Side-chain replacements in an antibody against a bacterial ATPase domain

The target is a histidine kinase/HSP90-like ATPase domain-containing protein from Micrococcaceae: MSSQFGLRAAAVPESLELIHELLEEVWVGEPGIEPMDRIRFETALIEVASNIIEHSQPASTDPVRFVLAVECEPERLYAEFTDNARPAGIDLGAAELPDDMSGSGRGLALAKVALDQFSYAKEDKGNRWTLLCRRKSAATATR

The starting binder is an antibody Fv: VH: QVQLVQSGAEVKKPGASVKVSCKAFGYTFTSYDIHWVRQAPGQGLEWVGWIDPDDGETNYAQKFQGRVTMTRDTSISTAYMELSRLRSDDTAVYYCARHDNRMVAFDIWGQGTMVTVSS VL: DIQMTQSPSSVSASVGDRVTIACRASESIVSFLNWYQQRPGKAPQLLIYAKSKLQSGVPSRFSGSGSGTDFTLTINSLQPEDFATYYCQQITFYSSTFGGGTKLEIK

Structure prediction before any mutation:
Amino acid sequence: MSSQFGLRAAAVPESLELIHELLEEVWVGEPGIEPMDRIRFETALIEVASNIIEHSQPASTDPVRFVLAVECEPERLYAEFTDNARPAGIDLGAAELPDDMSGSGRGLALAKVALDQFSYAKEDKGNRWTLLCRRKSAATATR
Amino acid sequence: QVQLVQSGAEVKKPGASVKVSCKAFGYTFTSYDIHWVRQAPGQGLEWVGWIDPDDGETNYAQKFQGRVTMTRDTSISTAYMELSRLRSDDTAVYYCARHDNRMVAFDIWGQGTMVTVSS
Amino acid sequence: DIQMTQSPSSVSASVGDRVTIACRASESIVSFLNWYQQRPGKAPQLLIYAKSKLQSGVPSRFSGSGSGTDFTLTINSLQPEDFATYYCQQITFYSSTFGGGTKLEIK
């Protein structure tokens, strides 16, 4: 059984609190998620959201906004960010991501380490980020 | 108590313009985007565009670029859609709908406004 | 643009039947999928959001499911008041697209 959660928000620092609130709703709705999986997933979402907030450039006179979708499945946690900004120009496969002094590269490196799958795609009108953590199964947790 | 109330039916000639209003009740108007959707007689739903009532930002479906203008007056909690250079295939019921940011869905709809374009 | 193909365009069924309506997106990037019910002469009403969550007041005989490009609305134990047209909708950041609709007729 899977469940989906969603949020549309402006790309401003205050929206990080909205993401925390969304994740609290997820944890309440899916109490079987192991604490370490919650930590990895939350860390990754916050680092990607912070990257969007800090580094996105408007493609038009409209402010930058994003939509976050979170899907909880028995074996995985999945998230997708979509925004309306100019292409981020990020290569997640690069041997070295930008350093922590800018905030974006070190944070994305932390997200990459926390996730089992992490991808970025340029869209026609913005950016799409895909984040996946494999969950520790309920059977494995009971051992 | 939460509702959207639209202006009455309109009959127009080809080449004219129409402006439909959508008044919000029972909630903070500036906190939710307003979308417009039309439905030609016997046909399906067609998305027209949206307006953010807080700052007036709009986004229109490509089909309507250059002919549609969405505005609002926050002092009376009212959104407007104006469609210009009307043609007979613009005959439709026009709905406004509220977009909820957490559902990511149109949770409240207006009653619809019939716009008839005939020569 | 993402296109939403709904099938069947109409279906006739009896009270008590299980009815399934399909919706297919042209691309797998559909983030949010919703279902609306529209009774004749009335505005659409939100039925299901976030693929499977029931709007307040919607009977539990309605359910939504699907992933990727393929989505379904299921009505278990069809009732006379379910006679309506059903629309799927995708919402992206930029825009929204509706399916063509499925008219449900009671035999």

The site lies mainly on the target's strands, around Gln4, Gly6, Arg8, Arg65, Val67 and Glu71, with loops and a helix alongside. Binder residues carry H: or L: for the heavy or light chain, target residues have no prefix, and numbering is sequential along each chain. None of these binders has been made or tested, so all structures and binding effects are predictions.

What happens on changing H:Asn101 to Gly in CDR-H3? Predicted binding is greatly reduced, and the starting design stays. The asparagine rests against Arg8, and their backbones share a hydrogen bond. With glycine, the binder cannot be placed reliably. Glycine could form the same bond, so its flexibility may be the trouble, loosening the loop that presents it.

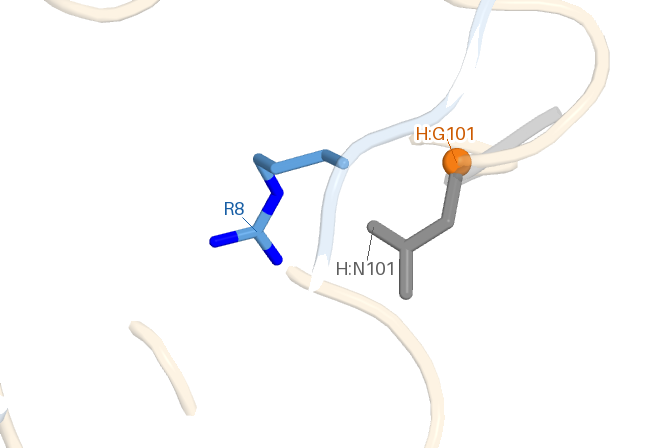
H:Asn101 to Gly beside Arg8, with the old side chain in gray, the new residue in orange and the target in blue. Each close-up shows one of several predicted models, with close polar atoms joined by dashes; the description keeps to bonds found in a majority of the models.

How does L:Phe32 to Ile fare in CDR-L1? It comes out ahead in the prediction and becomes the best design so far. Isoleucine keeps the ring's contacts with Gln4, Gly6 and Ala69, though not Val67. Nearby, the L:Leu33 backbone gains a hydrogen bond to Gln4, and L:Lys51 gains one to Ser2. The smaller side chain may let the light chain settle closer to this strand.

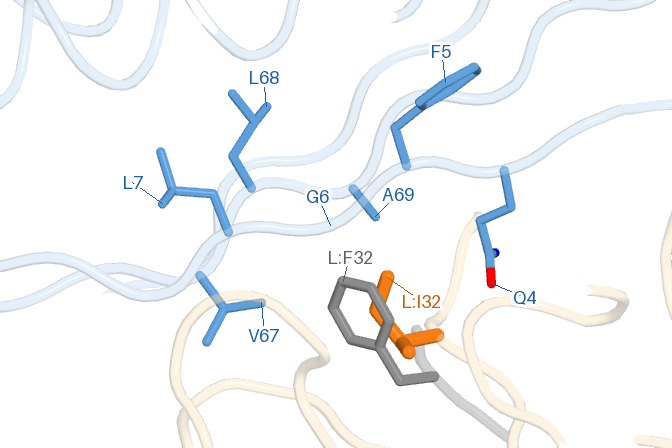
L:Phe32 to Ile, with Gln4, Gly6, Val67 and Ala69.

What follows from combining H:Val104 to Leu, L:Lys51 to Arg and L:Tyr94 to His? Predicted binding is improved, and all three are carried forward. Leucine reaches beyond Gly6 and Leu7 to Arg8. Arginine keeps the salt bridge to Glu71 and adds a hydrogen bond to Gln4. Histidine retains only Lys125 from the tyrosine's broader patch. The added reach at H:104 and L:51 plausibly helps, but no replacement can be credited alone.

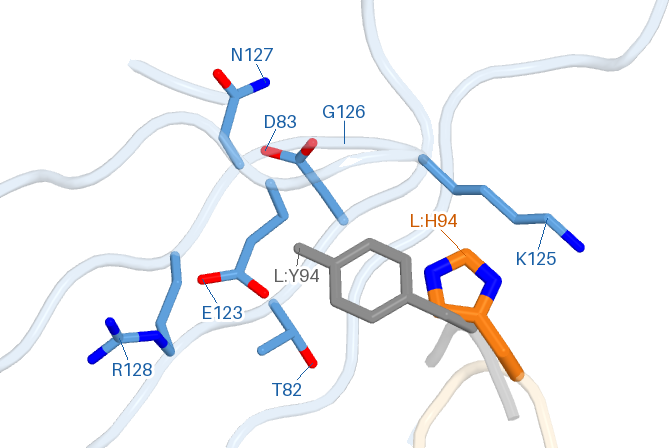
L:Tyr94 to His, with Thr82, Glu123, Lys125, Gly126 and Asn127.

What does H:Leu104 to Trp do? The variant falls far behind in the prediction and is dropped. Leucine lies against Gly6, Leu7 and Arg8, whereas tryptophan yields no dependable bound arrangement. Gly6 lacks a side chain and allows a close approach to the strand, where a rigid indole is probably too bulky.

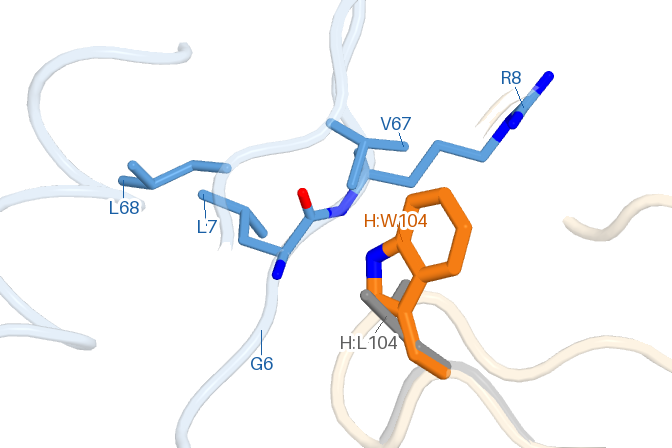
H:Leu104 to Trp, overlaid on the earlier pose near Gly6, Leu7, Arg8 and Val67.

And H:Arg102 to Gly? Predicted binding drops sharply, so arginine stays. Here it only grazes Gly6, Leu7, Glu21 and Glu25, yet without it the binder's position becomes uncertain. Such light contacts do not explain so large an effect. Attraction to the helix glutamates may matter, or glycine may again loosen CDR-H3.

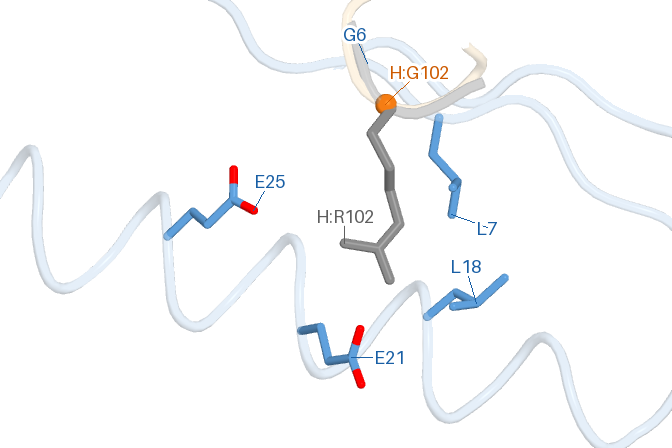
H:Arg102 to Gly, overlaid on the earlier pose near Leu18, Glu21 and Glu25.

How do H:Glu57 to Tyr, L:Arg51 to Ser and L:Phe93 to Gln perform together? They come out far behind in the prediction, and none is kept. Tyrosine loses the salt bridge to Arg65, and serine loses the one to Glu71. Glutamine forms hydrogen bonds with Thr82 and Asp83 but gives up much of the ring's packing, including Arg65, Phe66 and Val67. The new polar bonds apparently cannot repay the combined losses.

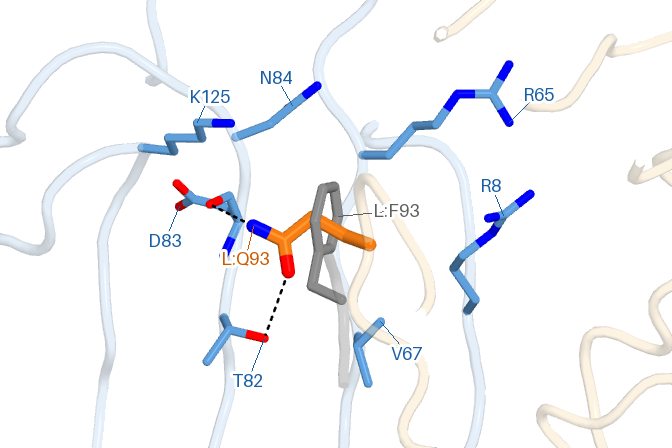
L:Phe93 to Gln, with Arg65, Val67, Thr82 and Asp83.

What about H:Asp55 to Asn, H:Asn101 to Phe and H:Arg102 to Leu? Predicted binding is much reduced, and the variant is set aside. Asparagine should ease the repulsion between H:Asp55 and Asp62, but no trustworthy complex emerges to show it. Putting hydrophobic side chains beside Arg8 and the helix glutamates may cost more than that relief is worth.

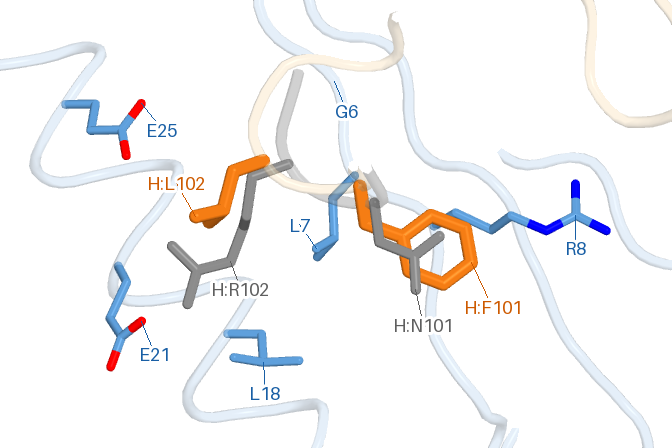
H:Asn101 to Phe and H:Arg102 to Leu, overlaid on the earlier pose near Arg8, Glu21 and Glu25.

What is the effect of H:Asn101 to Pro? Predicted binding is essentially unchanged, and the best design so far stands. Proline preserves both the backbone hydrogen bond and the packing with Arg8. Set beside the glycine result, this suggests that loop shape matters here more than the asparagine's amide group.

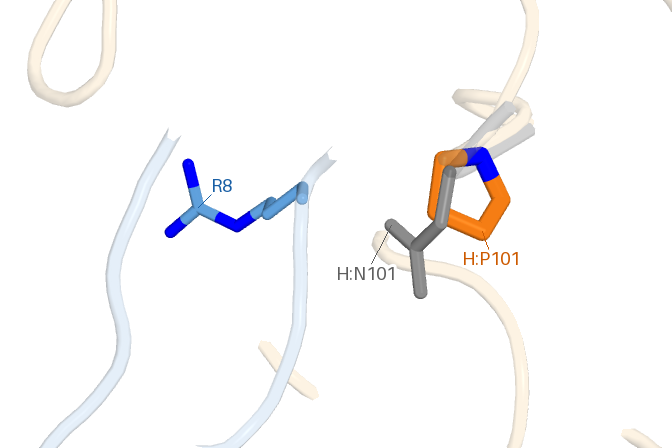
H:Asn101 to Pro beside Arg8.

How does L:Phe93 to Met compare? It comes out about level in the prediction, and phenylalanine stays. Methionine loses the contacts with Arg8 but still covers Arg65, Phe66, Val67, Thr82, Asp83 and Asn84. A flexible hydrophobic side chain seems able to stand in for the ring on this surface.

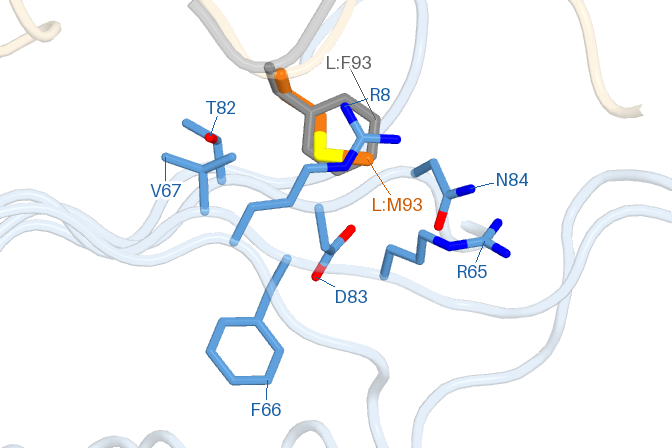
L:Phe93 to Met, with Arg65, Phe66, Val67 and Asn84.

Where do H:Leu104 to Val, L:Leu33 to Phe and L:Phe93 to Trp lead? Predicted binding is greatly reduced, and all three are discarded. Valine no longer reaches Arg8, and L:33 loses its backbone hydrogen bond to Gln4. Tryptophan bonds to the Asp83 backbone but stops packing against Arg8 and Arg65. A looser fit along the strand from Gln4 to Arg8 is a possible shared cause.

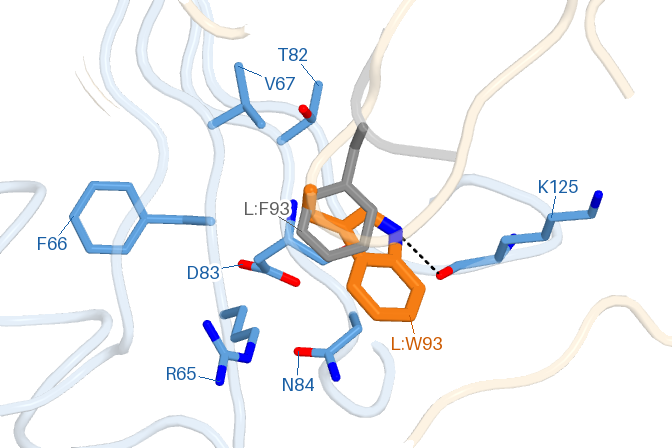
L:Phe93 to Trp, with Arg65, Phe66, Val67 and Asp83.

What comes of H:His99 to Glu, H:Asn101 to Pro and L:Ile29 to Arg? This variant comes out ahead in the prediction and is now the best design so far. Where histidine only brushes Arg8, glutamate forms a salt bridge. Isoleucine hardly meets the target, whereas arginine pairs with Glu80 and Glu123, despite lying close to Arg128. Proline keeps its hold on Arg8 and is neutral alone, so the new charge pairs are the likely source of the gain, in unknown shares.

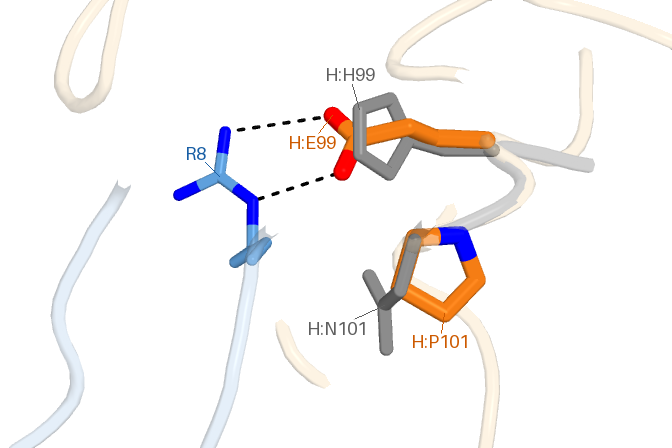
H:Asn101 to Pro and H:His99 to Glu beside Arg8.

How does the design respond to H:Asp55 to Tyr, H:Arg102 to Leu and H:Leu104 to Phe? It falls far behind in the prediction, so nothing is adopted. Beforehand, H:Asp55 touches Pro63, H:Arg102 pairs with Glu21, and H:Leu104 fits against Gly6, Leu7 and Val67. Afterward, the complex cannot be modelled with confidence. Lost charge at H:102 and crowding at H:104 would both agree with the earlier single replacements.

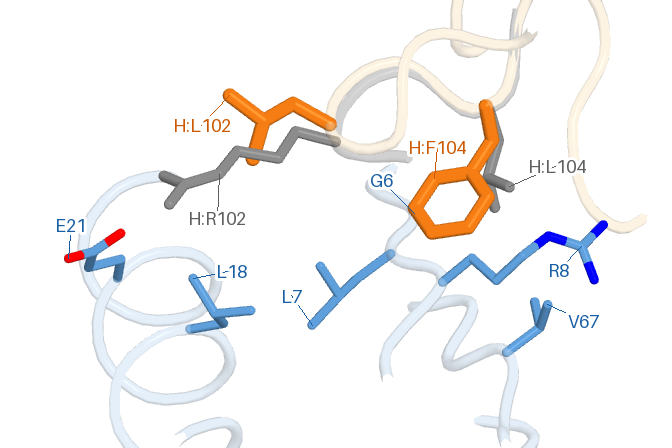
H:Leu104 to Phe and H:Arg102 to Leu, overlaid on the earlier pose near Gly6, Leu7, Glu21 and Val67.

What does L:Ser31 to Gly do? Predicted binding is improved, and glycine is carried forward. The hydrogen bond to Gln4 comes from this residue's backbone and survives, while H:Leu104 regains contact with Arg8. The local contacts offer no clear explanation, though glycine may let CDR-L1 take a less strained shape.

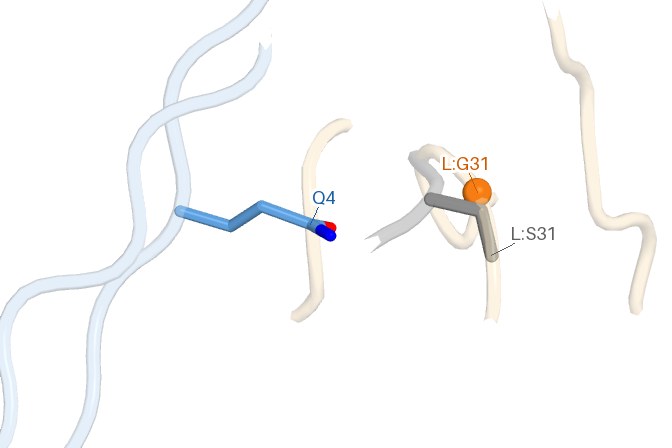
L:Ser31 to Gly beside Gln4.

What results from H:Glu57 to Asp, L:Ile32 to Val and L:Phe93 to Leu? Predicted binding is reduced, and the set is dropped. Aspartate loses the salt bridge to Arg65 and the hydrogen bond to Asn84 while staying near the like-charged Asp62. Valine only skims Gln4 and Gly6, and leucine misses Arg65. Each keeps its general chemistry in a smaller form, which suggests that reach matters.

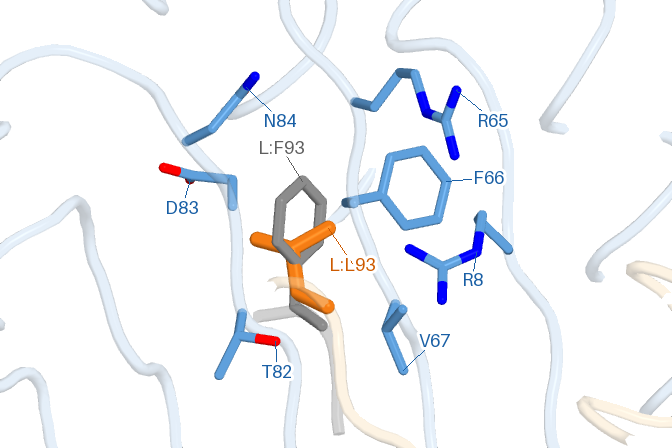
L:Phe93 to Leu, with Arg8, Arg65, Phe66 and Val67.

How do L:Arg51 to Leu, L:Lys53 to Leu and L:Phe93 to Glu fare? The prediction puts them far behind, and none is retained. The leucines give up the Glu71 salt bridge and the hydrogen bonds to Ser2 and Gln4. Glutamate pairs with Arg8 and Arg65, but H:Glu57 loses its own bridge to Arg65. Another acid may add little where the heavy chain already serves these arginines.

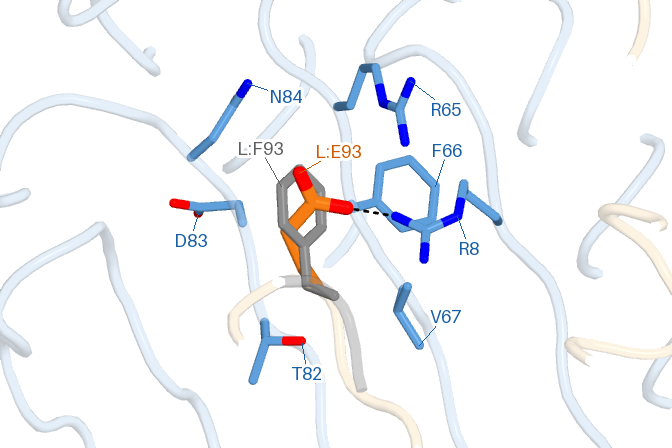
L:Phe93 to Glu, with Arg8, Arg65, Val67 and Thr82.

What happens with H:Pro101 to Ser, L:Val30 to Ala and L:Phe93 to Leu? The variant comes out behind in the prediction and is not kept. Serine preserves the contacts with Arg8, and alanine meets Tyr78 and Glu80, where valine only grazes Gln4 and Glu71. Leucine covers the ring's patch but loses the backbone hydrogen bond to Arg8. That loss or a more mobile CDR-H3 could be responsible, but the contacts do not settle it.

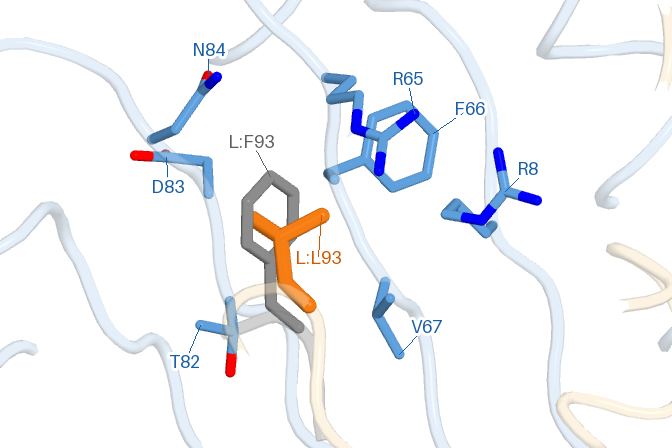
L:Phe93 to Leu, with Arg8, Thr82, Asp83 and Asn84.

The best design overall is the one reached with L:Ser31 to Gly, far ahead of the start in predicted binding. It carries H:Glu99, H:Pro101, H:Leu104, L:Arg29, L:Gly31, L:Ile32, L:Arg51 and L:His94.

Its sequence is: VH: QVQLVQSGAEVKKPGASVKVSCKAFGYTFTSYDIHWVRQAPGQGLEWVGWIDPDDGETNYAQKFQGRVTMTRDTSISTAYMELSRLRSDDTAVYYCAREDPRMLAFDIWGQGTMVTVSS VL: DIQMTQSPSSVSASVGDRVTIACRASESRVGILNWYQQRPGKAPQLLIYARSKLQSGVPSRFSGSGSGTDFTLTINSLQPEDFATYYCQQITFHSSTFGGGTKLEIK

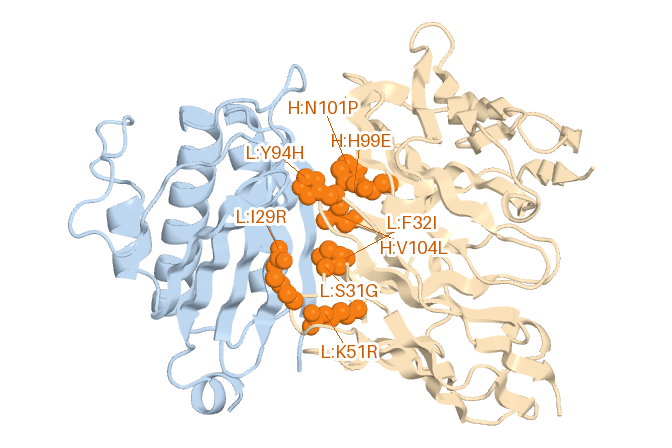
The final complex, with the target in pale blue, the binder in pale orange and side chains that differ from the start as orange spheres.

Against this target, the predictions favor a close fit along the strand from Gln4 to Arg8. Backbone hydrogen bonds hold Gln4 through L:31 and L:33, and Arg8 through H:101, L:92 and L:93. Medium aliphatic side chains, L:Ile32 and H:Leu104, suit the space over Gly6. The neighboring surface around Val67 takes phenylalanine or methionine at L:93. Glycine is favored at L:31, whereas H:101 does well with asparagine or proline.

Around this core, the predictions favor complementary charges with enough reach. H:Asp33, H:Asp52, H:Glu57 and H:Glu99 surround Arg8 and Arg65, while H:Arg102 meets Glu21, L:Arg51 meets Glu71, and L:Arg29 meets Glu80 and Glu123. The clearest things to avoid are glycine at H:101 or H:102 and tryptophan at H:104. Removing or shortening the charged partners, or putting a polar side chain at L:93, also looks unfavorable, though that evidence comes mostly from combined replacements.